Side-chain changes in a minibinder for a bacterial DUF4065 protein

The target is a bacterial DUF4065 domain-containing protein, and the sequence here may be just one domain of it. Its site combines a helical surface of charged and nonpolar side chains with neighbouring loops. A 73-residue minibinder faces it, mainly through its second and third helices.

Target: MQTKEDYFKSFLVLLNNSYQDVAEEHTGKRAYPKLTFVEIMKLLFFTCVLEKKLLSTFDEWVALPKGPVEDDSYGFLKVNKGFMQECHESGVSGNAPDCCTDDEVTILLKEAISSLKGNENELLRRKEDYLVEVSHRWEAWRKPFMEALKSNRRASAMDTNEILNERCYI

Starting binder: MIKILTEEEVKEIVAQMSEEEFEELRKEYFKAVDIVDGIVERNDHQTPSAKRSNRRFANLFMLFMAAVEKFYN

Predicted structure:
């Protein structure tokens, strides 16, 4: 049985490959996307709102100043800082990292990342500030974030049902 | 001490806002985001400086969200 961490690793592999595809389309060269942790979290959030069944897997969202953060996945990034470099090296060498069983969650991740790649806002070409700005449009982020600010607290949990029911701004 | 803007004050400011003023608001908003993010990182919420920064952010947030509706649509 695959864990959230296994699926998050799969997300990172797929995201890296999609960024390299976009770089190749625009420059003729595949390139390592030097994504910040903030960018990764926003792109995970956008992935989940494009395929909302993924919210059953990525289910621990907190409202931080730079937008929604999936707490367990962010924890993985902090402990495993070199994992993105490892994904990049695998992609450049032509060894496809094995992120994939063909289970339902992995298929949903592939579909959602394809939608990110084709998104009219060109999300895989945007910088951190743009991605953060877009994520701030969700009421599901704004309500718990403003409550935390008023209470002088670090963060508040986001309500997954509010994320499920909110319109998509991308 | 920074006063929190009312909804009416936000509407009035945004109604009269130019595109140039919106771009300046956007810059100030993201500077304030960085400051508040640093407060969260340091867990430094209770100082007078942190409370001032949070109140400034709340005002900029209200202005920016209202302005986004005007300028991005």

Nothing here is measured in a lab: the structures are modelled, and each outcome is called from a computed score. Every substitution is in the binder, and each variant is compared with the parent sequence, the best design up to that point.

1. What does F30H do in helix 2? Prediction: The variant is expected to be a stronger binder and becomes the parent sequence. Phenylalanine lies against target D129, V132 and E133. Histidine gives up V132, keeps the two acids and hydrogen-bonds to E133. A ring with polar nitrogens probably suits this acidic patch better than a hydrocarbon ring.

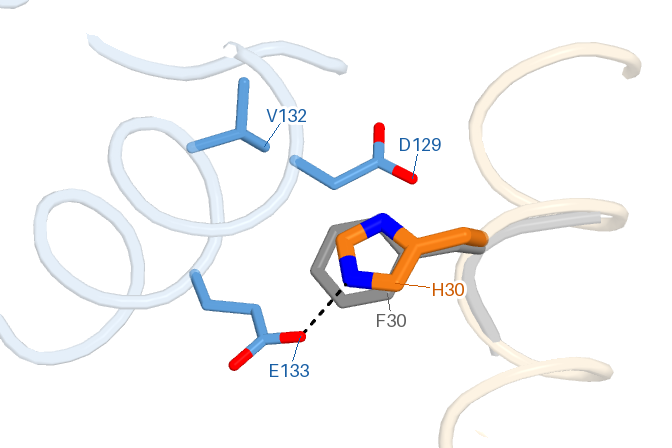
F30H beside target D129, V132 and E133, with the old side chain gray, the new one orange and target residues blue. These views use one predicted model apiece and draw its polar contacts as dashes; the description keeps to bonds found in a majority of the models.

2. How do V40I in helix 2 and F57L in helix 3 fare? Prediction: The pair is predicted to bind better, and both are carried forward. In the parent, V40 touches target P65, while the larger isoleucine also reaches R154. Leucine keeps the phenylalanine's contacts with target F145 and L149, and binder H45 loses touch with target N152. Extra reach or an easier nonpolar fit could explain the gain, but neither substitution is isolated.

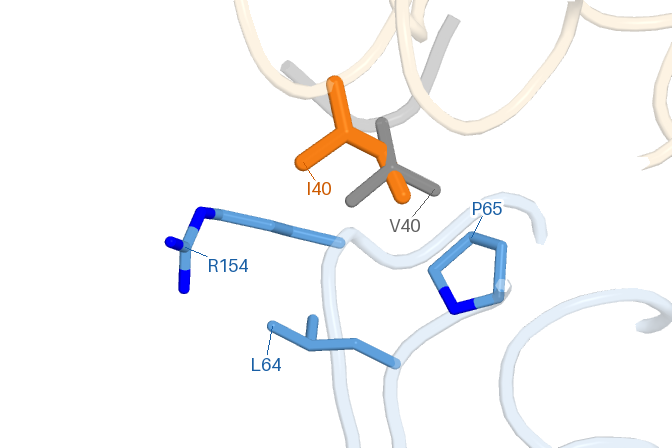
V40I near target L64, P65 and R154.

3. What follows from R26K in helix 2 with K51R in helix 3? Prediction: This variant is predicted to bind worse and is dropped. R26 forms a salt bridge with target E133, which the shorter lysine hardly reaches. Position 51 rests against target N152 either way. The lost bridge is the likelier cause, suggesting that positive charge needs the right geometry.

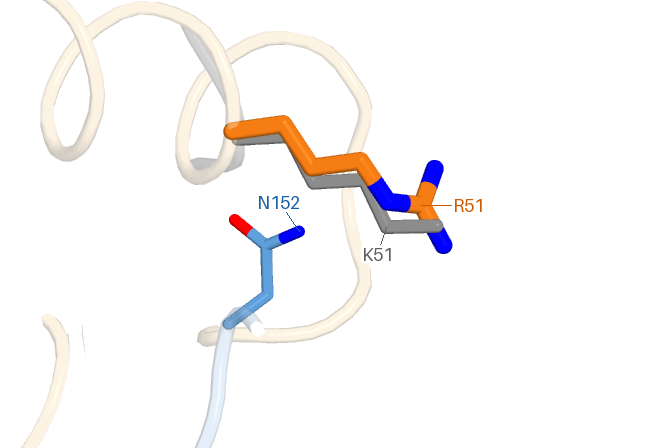
K51R beside target N152.

4. What happens with N54G and L57F, both in helix 3? Prediction: The variant is far inferior by the score, so the parent stays. N54 lies against target L149 and hydrogen-bonds to N152, whereas glycine only grazes L149. The restored F57 adds target M146 to F145 and L149, but binder Q46 loses its hydrogen bond to the N152 backbone. Glycine removes a side chain and tends to destabilize helices, making it a plausible cause, though F57 may contribute.

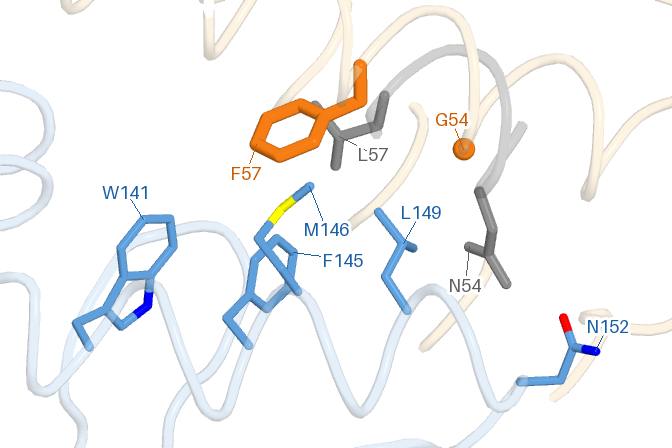
N54G and L57F among target F145, M146, L149 and N152.

5. Do D37E and E41Q in helix 2 matter? Prediction: The score is about the same, and neither is kept. E37 retains aspartate's contacts with target P65 and K66 and adds a hydrogen bond to the K66 backbone. Position 41 stays marginal, brushing target Y74 and K78 before and only Y74 after. The extra bond brings no evident net benefit.

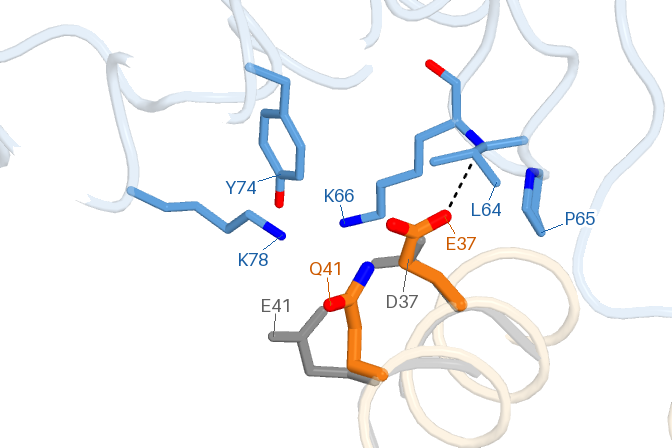
D37E and E41Q near target P65, K66, Y74 and K78.

6. What does A58I do in helix 3? Prediction: Binding is expected to stay much the same, so alanine remains. A58 touches target M146, and isoleucine extends to L149 and K150 as well, while binder M65 loses contact with target R142. There seems to be room for bulk here, but little reward for it.

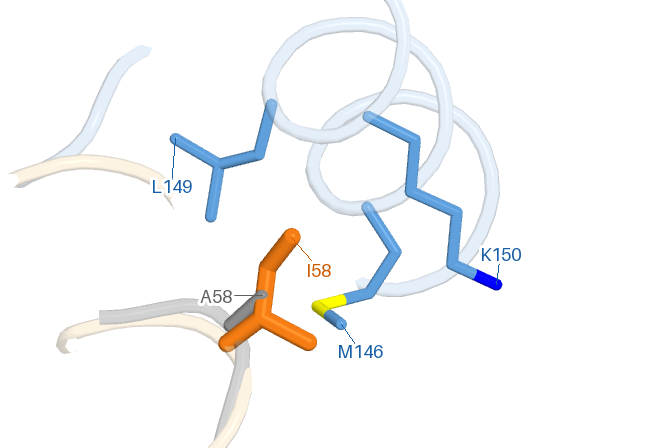
A58I beside target M146, L149 and K150.

7. How does N54F fare in helix 3? Prediction: It is roughly level with the parent by the score and is not kept. Phenylalanine lies against target L149 and N152 but cannot make asparagine's hydrogen bond to N152. That bond appears dispensable, perhaps because the ring's packing compensates.

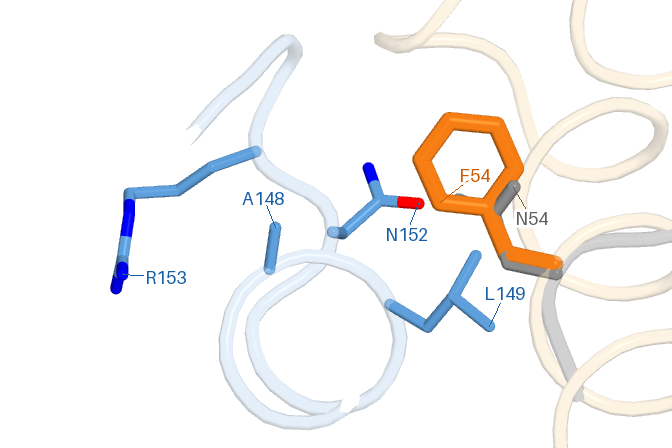
N54F beside target L149, N152 and R153.

8. Does V33I in helix 2 matter? Prediction: No clear change in binding is expected, and valine stays. Both branched side chains sit against target P65 and K66. The added carbon finds no new partner, so valine probably covers this spot adequately.

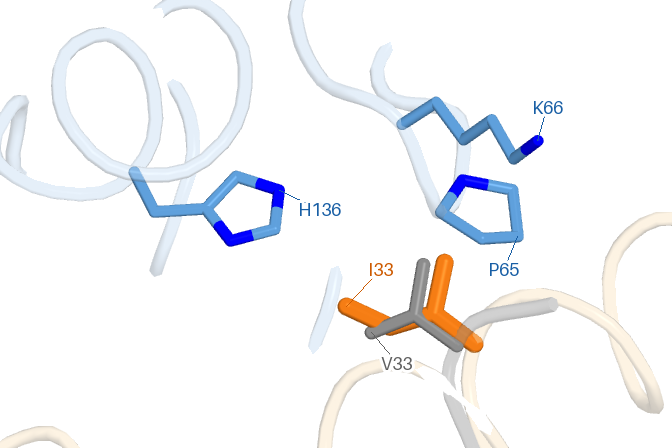
V33I near target P65, K66 and H136.

9. What follows from F61L and Y72E in helix 3? Prediction: The variant is superior by the score, and both substitutions enter the parent sequence. L61 keeps the phenylalanine's contacts with target W141, R142, F145 and M146. Y72, which meets target E133 in the starting model, has no consistent partner in the parent, whereas E72 forms a salt bridge with target R137. Binder M65 also gains contact with target H136. The new charge pair is an appealing explanation, but leucine's fit could matter too.

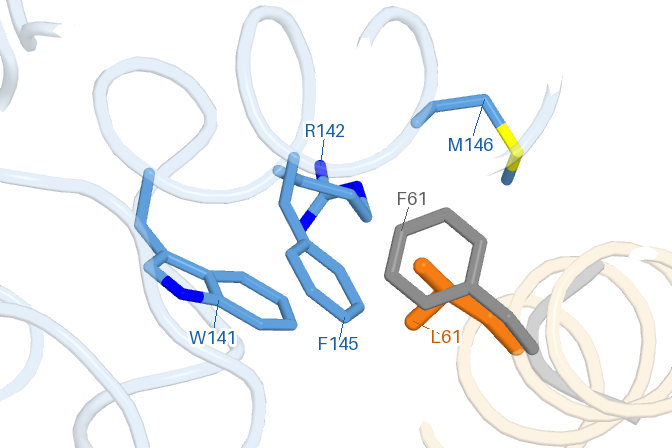
F61L among target W141, R142, F145 and M146.

10. What happens with N54Y and L61R in helix 3? Prediction: This variant is expected to be a much weaker binder and is discarded. Tyrosine keeps target L149 but loses the hydrogen bond to N152. Arginine gives up leucine's contacts with target W141, F145 and M146. It hydrogen-bonds to the target H136 backbone but places its positive charge beside R142, and binder L57 loses target L149. Since phenylalanine is tolerated at 54, putting a repelled charge in this largely nonpolar patch is the likelier cause.

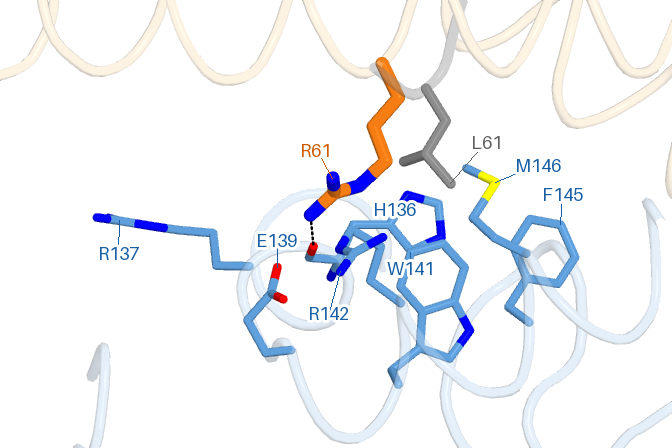
L61R near target H136, W141, R142, F145 and M146.

11. How do M65A and V68L fare in helix 3? Prediction: The variant is predicted to bind about as well as the parent, which stays. Methionine touches target H136 and R142, while alanine keeps only R142. Leucine at 68 settles against target R137, which valine scarcely reaches. The two changes may offset each other, or both may matter little.

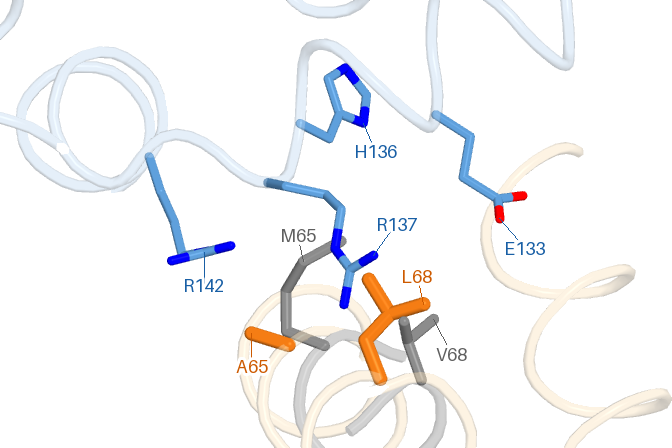
M65A and V68L near target H136, R137 and R142.

12. What follows from Y29S in helix 2 with L57E in helix 3? Prediction: The pair is inferior by the score and is not kept. Y29 rests against target H136 and hydrogen-bonds to it, and L57 covers target F145 and L149. Neither replacement holds a lasting contact. Binder L61 also loses target W141 and R142, though a few contacts form elsewhere. Serine is probably too short and glutamate ill suited to a nonpolar surface, but their shares cannot be separated.

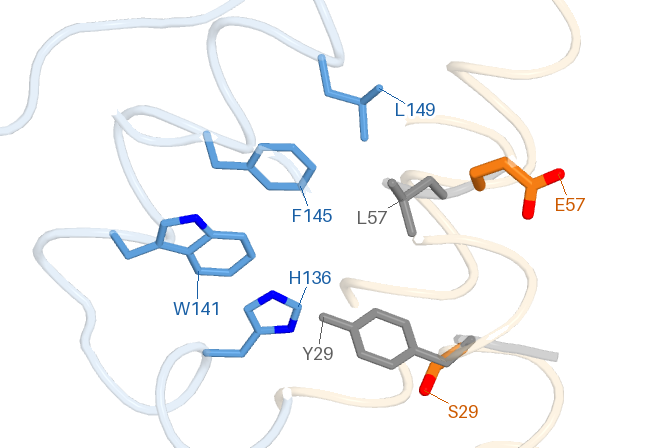
Y29S and L57E near target H136, W141, F145 and L149.

13. What do K51R and M65I do in helix 3? Prediction: The score holds about steady, and the parent is unchanged. Arginine touches target N152 just as lysine does. Isoleucine keeps target R142 but loses H136, a contact that again looks optional. Tolerance of K51R here points further toward R26K as the problem in variant 3.

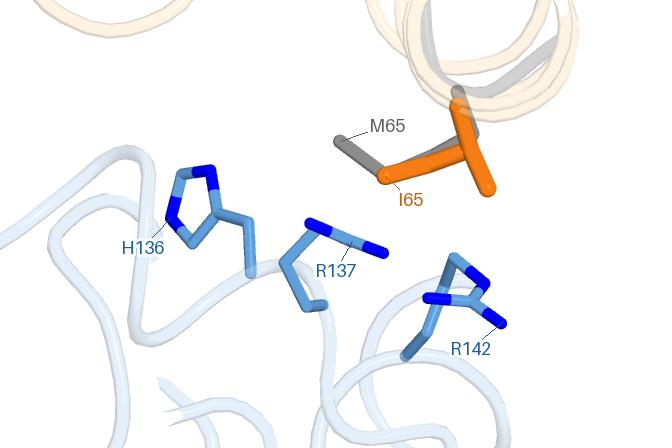
M65I near target H136, R137 and R142.

14. Does N54Q in helix 3 matter? Prediction: It is expected to be neither a stronger nor a weaker binder, so asparagine stays. Glutamine keeps the contact with target L149 and the hydrogen bond to N152, and also lies against N152. The longer amide seems to do much the same job.

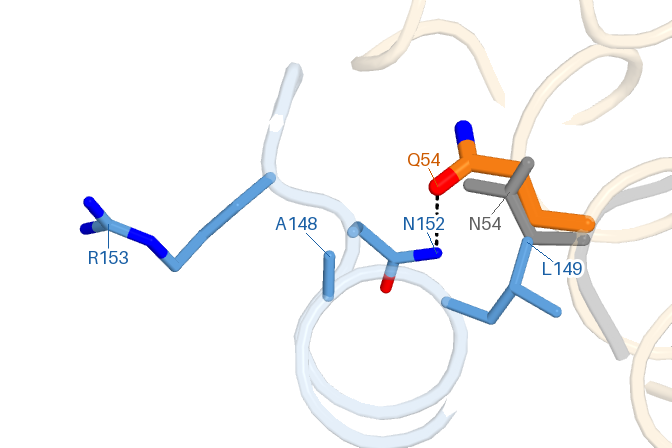
N54Q beside target L149, N152 and R153.

15. How does D37E fare alone in helix 2? Prediction: Binding is predicted to be essentially unchanged, and aspartate remains. Either acid rests against target P65 and K66. The backbone hydrogen bond of variant 5 does not recur, so it may not be a dependable feature of glutamate here.

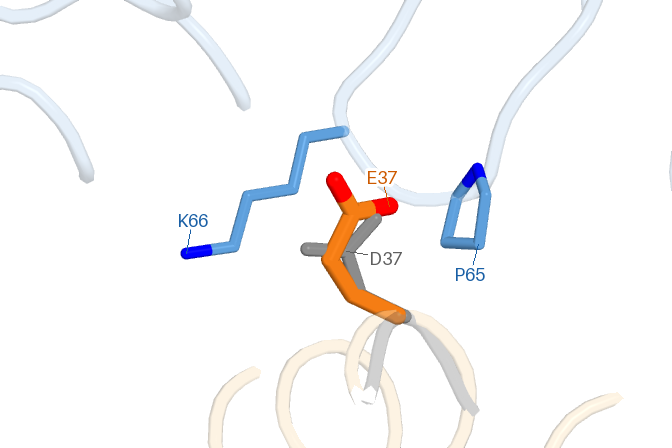
D37E beside target P65 and K66.

16. What happens with Q46E in the loop before helix 3 and K51N within that helix? Prediction: The variant is on a par with the parent by the score and is not adopted. Q46 hydrogen-bonds to the target N152 backbone, while glutamate, which lacks an amide donor, finds no regular partner. N51 still touches N152. Neither that bond nor the charge at 51 appears essential.

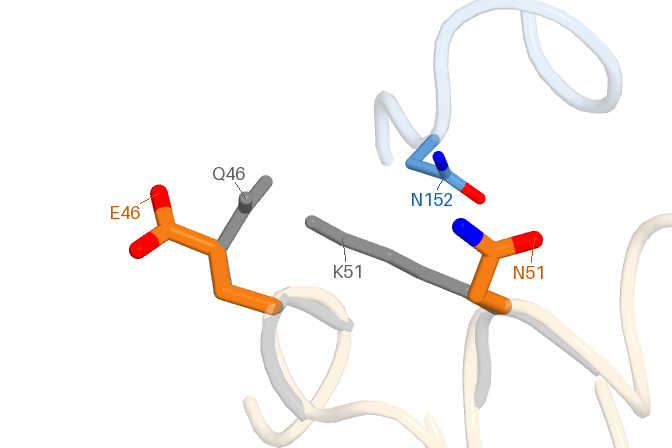
Q46E and K51N near target N152.

17. What do H45L in the same loop and N54H in helix 3 do? Prediction: The pair is predicted to bind about equally well, and the parent stands. H45 touches target R154, while L45 adds R153 and a backbone hydrogen bond to N152. H54 preserves asparagine's contact with target L149 and its hydrogen bond to N152. The added contacts bring no clear gain, for reasons the model does not reveal.

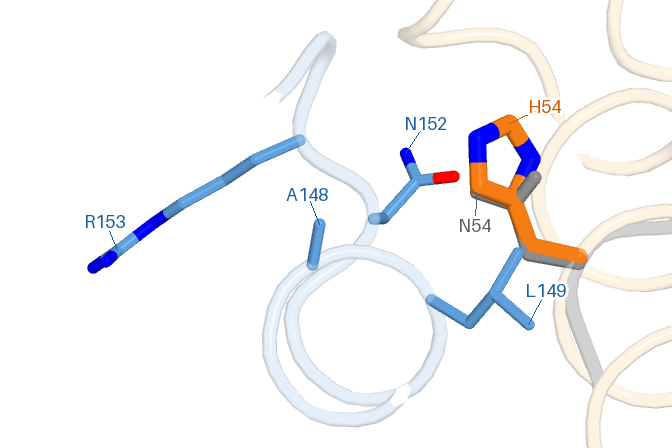
N54H beside target L149, N152 and R153.

The best design overall is variant 9, which carries F30H, V40I, F57L, F61L and Y72E. It is predicted to bind far better than the starting binder, and its interface is modelled with confidence.

Final binder: MIKILTEEEVKEIVAQMSEEEFEELRKEYHKAVDIVDGIIERNDHQTPSAKRSNRRLANLLMLFMAAVEKFEN

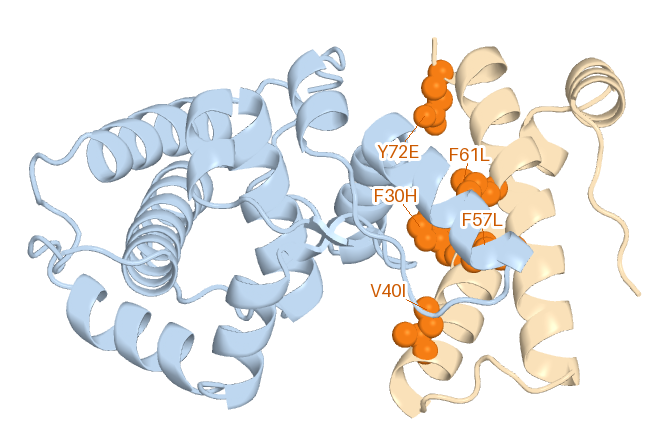
The final complex, with the target pale blue, the binder pale orange and side chains that differ from the start as orange spheres.

The predictions favor a nonpolar centre with matched polar groups around it. Binder positions 57 and 61 cover target W141, F145, M146 and L149, and leucine serves at both. Branched nonpolar residues at binder 33 and 40 suit the target's P65 loop, where binder D34 pairs with K66, although D34 is never varied. The target's acidic patch favors histidine at binder 30, the only gain traced to a single substitution, and apparently arginine at 26, both engaging E133. Binder Y29 meets target H136, and glutamate at 72 complements target R137.

Binder position 54, facing target L149 and N152, accepts asparagine, glutamine, histidine or phenylalanine. The substitutions tried at binder 37, 41, 45, 46, 51, 58, 65 and 68 show little effect of their own. The predictions argue against charge at 57 or 61, especially a positive one beside target R142, against glycine at 54, and against shortening R26 or Y29. Each of these warnings is an inference from paired substitutions.